# Designing a nanobody against a DUF3887 domain-containing protein

Our target was a DUF3887 domain-containing protein from Gammaproteobacteria.

Target sequence: MKKALSILLLLPCLSFAKAPEVLENAMNGYLKDGNTAFITHLIKGSALEDEKSVLTQSNMISQIEAYYGALESWEVLADCPLTDRIRTTYYTMYYENGPVYGYLTTYKKKQGNEVTTKFLFHTEAERILPYTPIQKDQICDSNS

Starting nanobody, numbered sequentially rather than by an antibody scheme: EVQLVESGGGLVQAGGSLRLSCVASGITDGGFMGAWYRQPPGNERDWVATIFPEGTFYADSVKGRFTVSRDNAKNTLYLQMNSLEPEDTATYYCWDYEYGIWGQGTLVTVSS

In silico complex, binder last:
């Protein structure tokens, strides 16, 4: 049964590439409630949380939507830990007419939750990815 | 550190033109992606224009009169403002998307 074998082969990849909860909440908010919900969830509980960030970042997404159409789906490209408490997650968003690339750096607080410390999204992959990788598993291998 | 410095504001008569500049320091590769916002006296900061690598976007109130452009070699964003009207009076701010930073602003006053 190829379904059972495919599930088993995918389980390690799914575990390896899991997004932080803050990113999953932001993406689900975007798909359900629109682009402002994406930004609101992404910065919730962080030092980045303010009205100017929501204004500017939501405007950028609205302009991407004017150019590429509606968001359809997203996926994690890589989960890159720097320390036990700091990681950067690279992702892509698939719009009707094009992709947007992004990253999210999170900090795990002593309370256990992760908060956003930096994020960026861009239509050009080279502005987001540390280099032009051949494959997804090469994203975290870049030298400093 | 990354800083944005706007310049080119001033007093101009209605119908006149101004060109604003925003020079970014500390950005190394010149791929400037950003926006112009403005804050009219006693009002909130409003979006004016945005530049992407793929194109430009404008608020309806400035379409056909304002042009945003960039010089990547100089890390500079421009706003060419033509056919200025008294309602264009505001402090104009440059905003860099990549670092999420604002300049200190440049005042434009359009007299009737």
């Amino acid at each position: 049964m190829k379904k059972a074998l495919s599930i088993l082969l995918l389980l390690p990849c799914l575990s390896f590439a899991k997004a932080p909860e803050v990113l999953e909440n932001a993406m689900n908010g975007y798909l359900k409630d629109g682009n402002t919900a994406f930004i609101t969830h992404l910065i919730k509980g962080s030092a980045l949380e303010d009205e100017k960030s929501v204004l500017t970042q939501s405007n950028m997404i609205s302009q991407i939507e004017a150019y590429y159409g509606a968001l359809e789906s997203w996926e994690v490209l890589a989960d890159c830990p720097l320390t036990d408490r700091i990681r950067t997650t690279y992702y892509t968003m698939y719009y009707e007419n094009g992709p947007v690339y992004g990253y999210l750096t999170t900090y795990k607080k002593k309370q256990g939750n992760e908060v956003t410390t930096k994020f960026l999204f861009h239509t050009e992959a080279e502005r987001i990815l540390p280099y032009t990788p051949i494959q997804k598993d090469q994203i975290c291998d870049s030298n400093s | 550190e990354v800083q944005l410095v706007e310049s080119g504001g001033g007093l101009v008569q209605a119908g006149g033109s101004l060109r604003l500049s925003c020079v970014a320091s500390g950005i190394t590769d010149g791929g400037f992606m950003g926006a112009w916002y403005r804050q009219p006296p006693g009002n909130e900061r409003d979006w004016v224009a945005t530049i992407f690598p793929e194109g430009t976007f404008y608020a309806d109130s400035v379409k056909g009169r304002f042009t945003v452009s960039r010089d990547n070699a100089k890390n500079t964003l421009y706003l060419q403002m033509n056919s200025l009207e008294p309602e264009d009076t505001a402090t104009y701010y440059c905003w860099d998307y990549e670092y999420g930073i604002w300049g200190q602003g440049t005042l434009v006053t359009v007299s009737s």

Every structure here was computed, so take each effect on binding as a prediction rather than a measurement.

## Design 1: G55L

We began in the nanobody's CDR2 with G55L, at a glycine that had no steady hold on the target. This design was predicted to underperform the starting sequence, which remained our template, the best design so far. It could not be placed confidently on the target, so contacts offered no explanation.

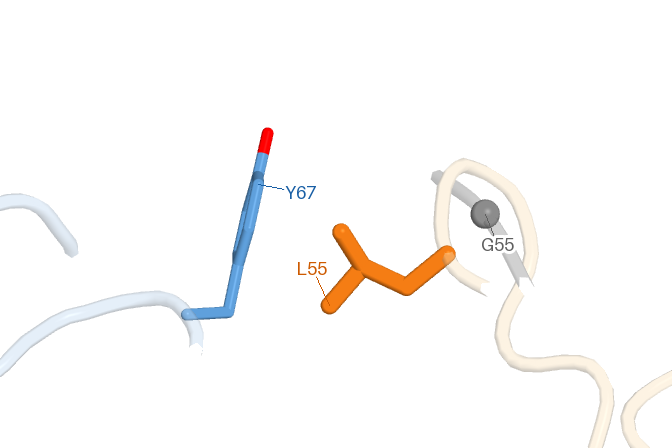
G55L beside target Y67, with the old residue in gray, the new side chain in orange and the target in blue. Throughout, dashed lines are the polar contacts of just the one model drawn; only those that persist from model to model count as bonds in the text.

## Design 2: T50V, E54S, E98H

Here T50V replaced a threonine hydrogen-bonded to target Q63, E54S a glutamate hydrogen-bonded to target T123, and E98H a glutamate salt-bridged to target R127.

So here's the deal: predicted binding was far worse, and we kept the template. No reliable pose emerged. Giving up those polar interactions together may have cost too much.

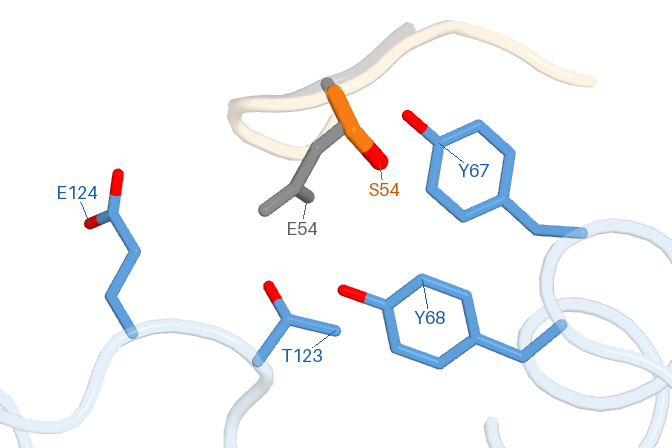
E54S laid onto the template's pose, with target Y67, Y68, T123 and E124.

## Design 3: F52L, G55L

Next, G55L was paired with F52L, which replaced a ring resting on target M60 and I64. The predicted outcome was a loss of affinity, so neither was kept. The pose was again uncertain, and since G55L had also lost alone, we could not blame the missing ring.

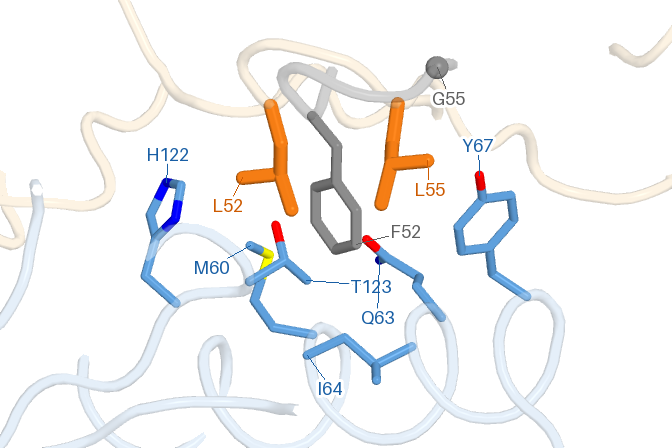
F52L and G55L with target M60, Q63, I64, Y67, H122 and T123.

## Design 4: P53G, G55L, G100Q

This time G55L came with P53G and, in CDR3, G100Q. The proline had leaned on target E124, while neither glycine had a steady partner. The set was predicted to outperform the template, and took its place.

L55 packed against target Y67, and Q100 hydrogen-bonded to target Q57. G53 only grazed target E124, and E54 let go of target Y67 and T123. Perhaps a more flexible loop let the leucine settle, or perhaps the glutamine supplied the gain.

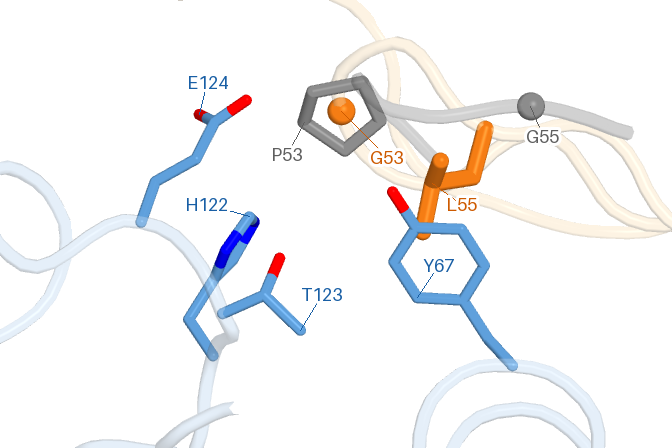
P53G and G55L with target Y67, H122, T123 and E124.

## Design 5: Y97Q

Y97Q changed a CDR3 tyrosine that lay against target M60, L120 and F121 and hydrogen-bonded to the backbone of that phenylalanine. This variant was expected to bind better, and became the template.

Q97 kept that bond and the packing on target M60 and L120, while adding hydrogen bonds to target Q57. Nearby, W95 gained contact with target Q57, E98 with target L120, and Q100 with target F119. A slimmer, polar side chain plausibly let CDR3 sit closer to both helix and strand.

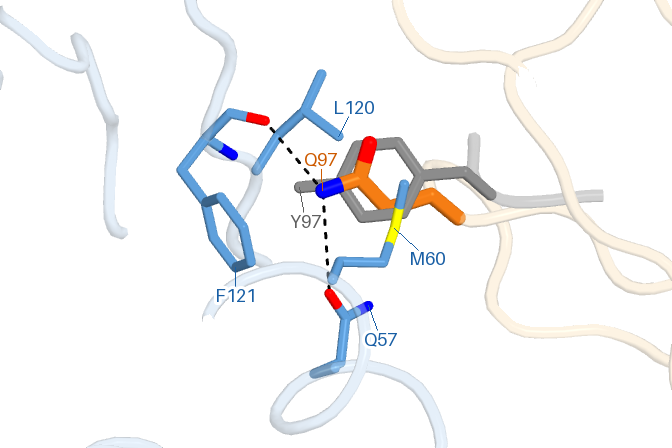
Y97Q with target Q57, M60, L120 and F121.

## Design 6: M33G, F52I

M33G removed a CDR1 side chain touching target L120 and H122, while F52I replaced the ring that now spanned target M60, I64, H122 and T123. The prediction was a gain of affinity, and both mutations went forward.

G33 hardly reached the target, and I52 retained only target M60 and H122. Less contact does not explain a gain, though the pair may have relieved crowding.

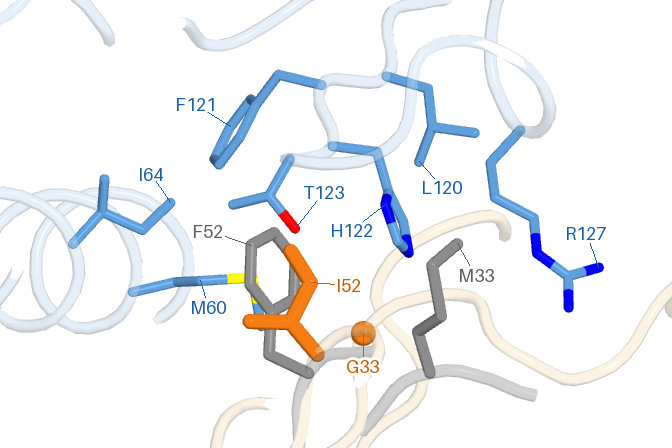
F52I and M33G amid target residues including M60, I64, L120, H122 and T123.

## Design 7: D29E, G31L

In CDR1, D29E lengthened an acid that only brushed target R127, and G31L replaced a glycine with a backbone hydrogen bond to target H122. The pair was predicted to fall short of the template, and was dropped.

E29 still only brushed the arginine. L31 made a backbone bond to target R127 while G30 lost its own, and F32 took over at target H122. Apparently the loop rearranged into a less favorable fit.

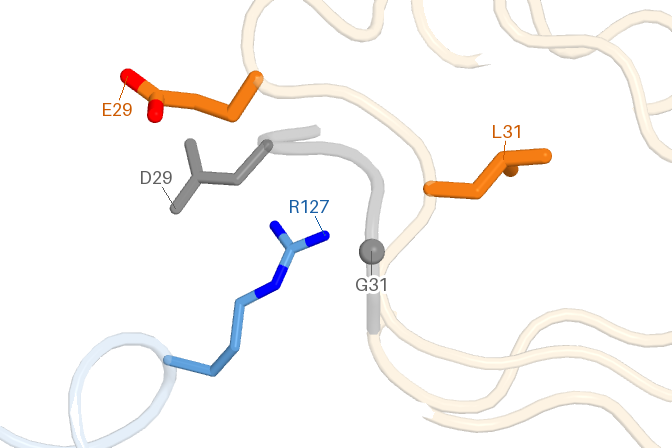
G31L and D29E with target R127.

## Design 8: F32L, Q100L

F32L changed a CDR1 ring that skimmed target H122 and R127. Q100L replaced a glutamine that by now hydrogen-bonded to target S53 and rested on target F119. How did it go? Modelled binding was worse, and the template stood.

L32 packed against target L120 and R127, but L100 made only glancing contacts, and E98 came off target L120. Leucine's side chain cannot hydrogen-bond to a serine, which may account for part of the loss.

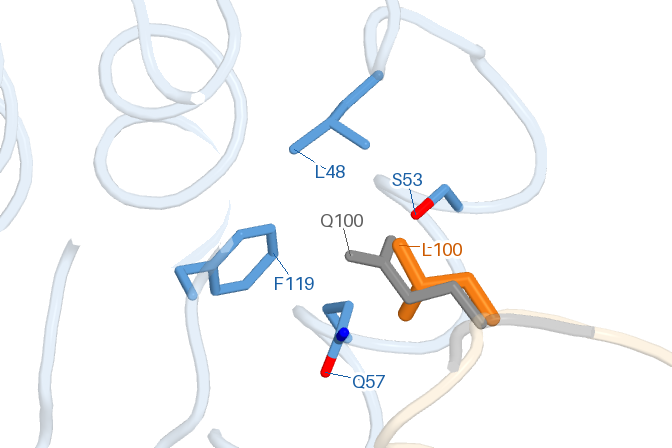
Q100L with target L48, S53, Q57 and F119.

## Design 9: F32G

F32G alone removed that same ring from the edge of target H122 and R127. The predicted result was higher affinity, giving us a new template.

G32 scarcely met target L120 and H122, but over in CDR3, E98 gained packing against target K118. The benefit may therefore have been indirect, with a smaller CDR1 leaving room for its neighbor.

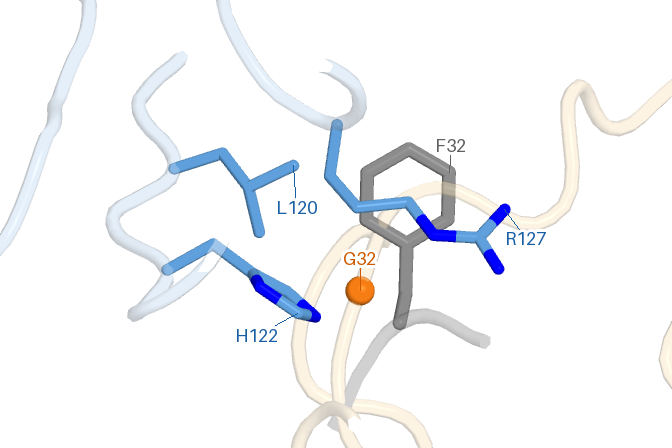
F32G with target L120, H122 and R127.

## Design 10: G30Q

G30Q added a side chain to a CDR1 glycine that made a backbone hydrogen bond to target R127. It was predicted to roughly match the template, so we kept glycine. Q30 made the same bond, suggesting that the main chain did the work here.

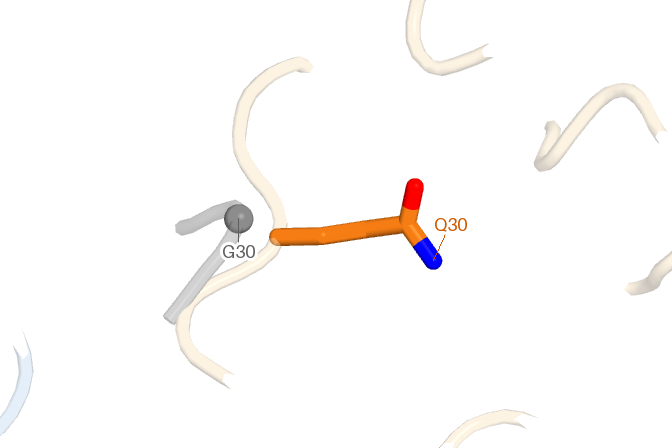
G30Q, with no target residue near enough to be drawn.

## Design 11: E54D

E54D shortened a CDR2 acid that made a backbone hydrogen bond to target E124 while sitting near its negative charge. The story here was about the same predicted binding, and the template stayed.

D54 lost that bond, while G31 gained a backbone bond to target H122. These changes may have offset each other, and the like charges remained close.

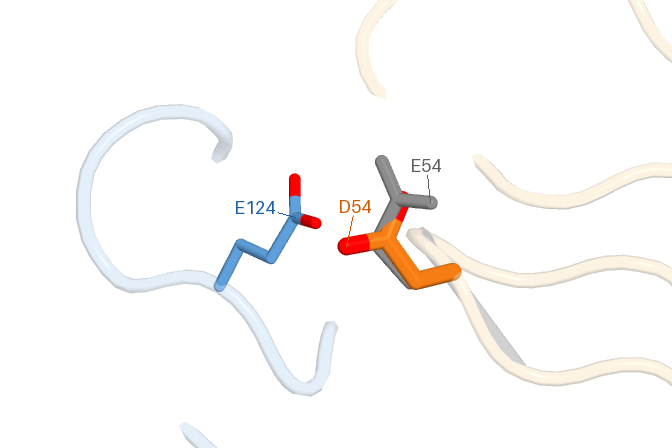
E54D with target E124.

## Design 12: G34M, F57A

G34M enlarged a CDR1 residue just within reach of target M60, and F57A removed a CDR2 ring lying on target Q63 and Y67. The computed outcome was a gain of affinity, and both joined the template.

M34 still made little contact, and A57 kept target Q63. L55 spread onto target Q63 and I64, and framework W47 hydrogen-bonded to target N59, although T50 lost its bond to target Q63 and E98 its packing on target K118. Removing the ring may have given L55 room on the helix, but neither mutation was tested alone.

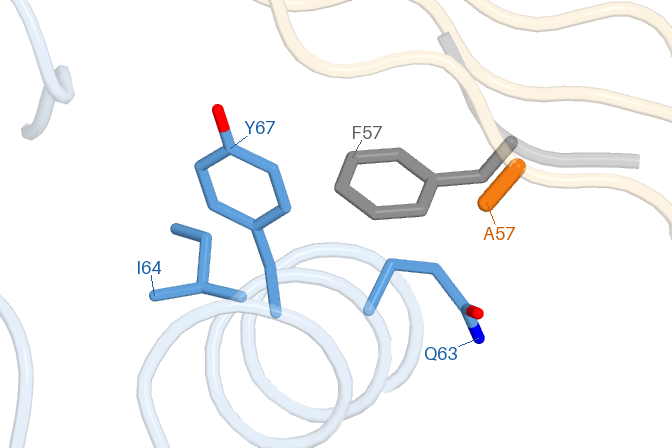
F57A with target Q63, I64 and Y67.

## Design 13: G32N, Q97V, Y99W

G32N and Y99W altered marginal contacts, the first with target L120 and H122, the second with target K118. Q97V replaced the glutamine linking target Q57, M60, L120 and F121. This set was predicted to trail the template, and was left behind.

W99 packed on target K118, I52 reached target I64, and D29 salt-bridged to target R127. However, V97 lost target L120 and the bond to the target's F121 backbone. Losing that grip on the strand may have outweighed the additions, while N32 stayed peripheral.

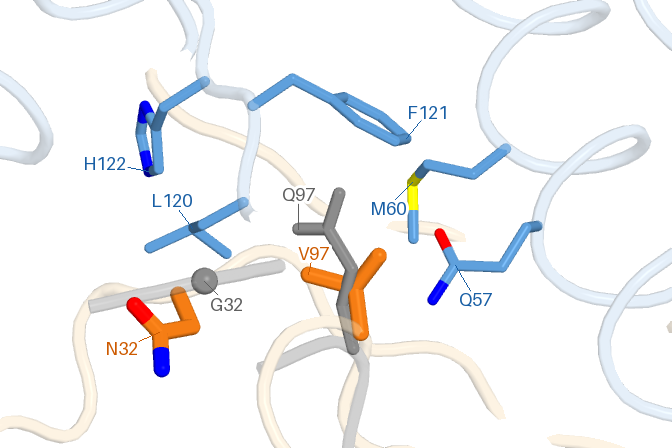
Q97V and G32N with target Q57, M60, L120, F121 and H122.

## Design 14: G32A, I52R, L55T

G32A added a methyl group at the interface's edge. I52R replaced the isoleucine on target M60 and H122, and L55T the leucine on target Q63, I64 and Y67. Here's the upshot: binding was expected to be far worse, and the template held.

There was no trustworthy pose to inspect. A charged arginine and a short, polar threonine would plausibly suit this largely hydrophobic patch poorly.

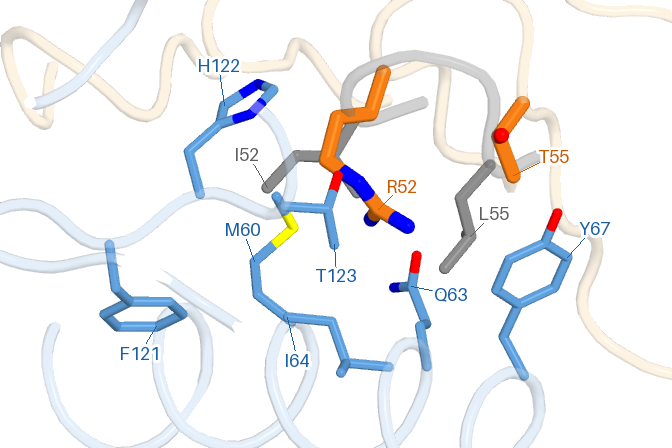
I52R and L55T amid target residues including M60, Q63, I64, Y67 and H122.

## Design 15: E98I

E98I replaced a CDR3 glutamate that now salt-bridged to target K118 and packed on target L120. The predicted outcome was reduced affinity, so glutamate stayed.

I98 preserved the packing but could not pair with the lysine, and Q97 lost its backbone bond to target Q57. The charge probably helped hold this loop in position.

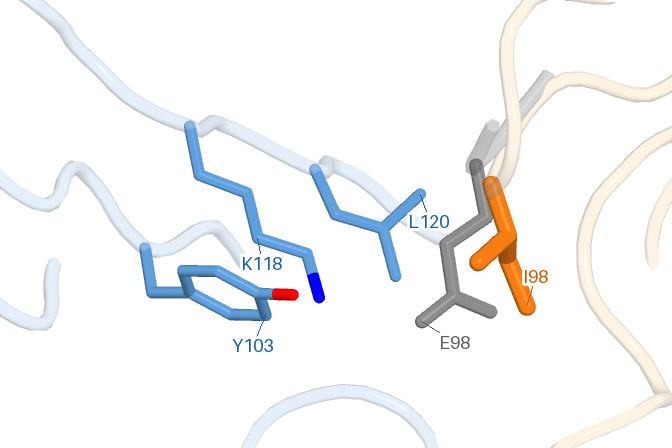
E98I with target Y103, K118 and L120.

## Design 16: G32F, A57F

G32F and A57F restored two original rings, where glycine had grazed target L120 and H122 and alanine had touched target Q63. The pair was predicted to underperform the template by a wide margin, and was discarded.

F32 packed on target L120 and R127, F57 regained target Y67, and polar contacts returned at binder D29, Y37 and T50. Yet W47 lost target N59, and T50 lost target M60. The added bulk may have shifted how the nanobody sat, though contacts alone did not explain so large a drop.

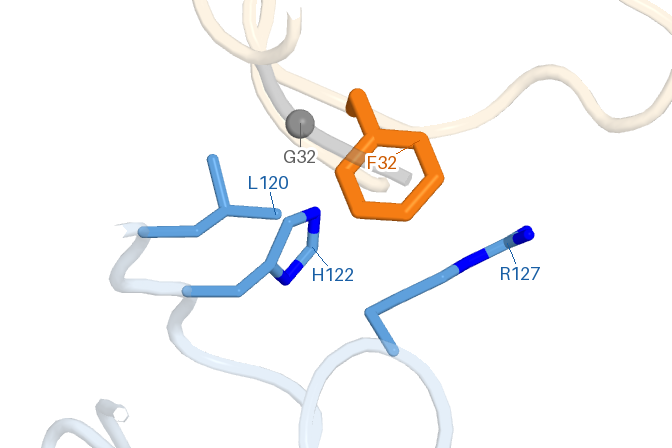
G32F with target L120, H122 and R127.

## What this target wants from a binder

The best overall was design 12, with a confidently modelled interface and far better predicted binding than the start. It carried F32G, M33G, G34M, F52I, P53G, G55L, F57A, Y97Q and G100Q.

Final sequence: EVQLVESGGGLVQAGGSLRLSCVASGITDGGGGMAWYRQPPGNERDWVATIIGELTAYADSVKGRFTVSRDNAKNTLYLQMNSLEPEDTATYYCWDQEYQIWGQGTLVTVSS

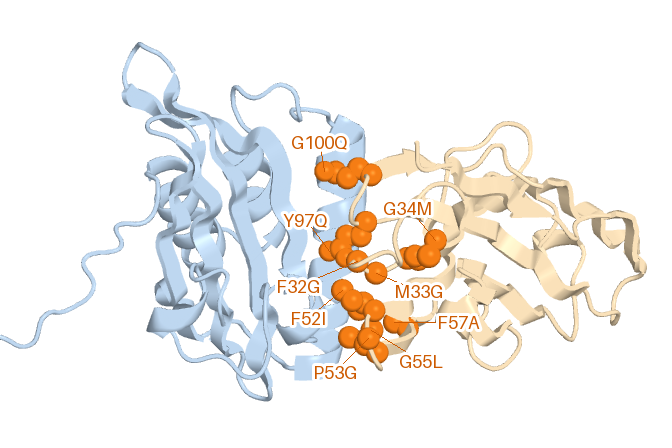
The final complex, with the target in pale blue, the binder in pale orange and side chains that differ from the start as orange spheres.

Along the target's strand, the predictions favored polar CDR3 side chains that could also pack. Q97 bonded to the backbone of target F121, E98 paired with target K118, and Q100 lay on target F119 while reaching target S53. Every design with a hydrophobic replacement at these positions fared worse, though only E98I was tested alone.

On the target's helical patch of M60, I64 and Y67, they favored aliphatic I52 and L55, with leucine succeeding only alongside other mutations. Binder Y37, W47, T50, W95 and W102 covered the target's helix from T56 to Q63, although their individual importance went untested.

Finally, the predictions favored leaving room: glycine at binder position 32 and, within combined mutations, small residues at 33, 53 and 57. They argued against restoring rings at 32 and 57 together, making 52 and 55 polar together, or giving up the negative charge at 98.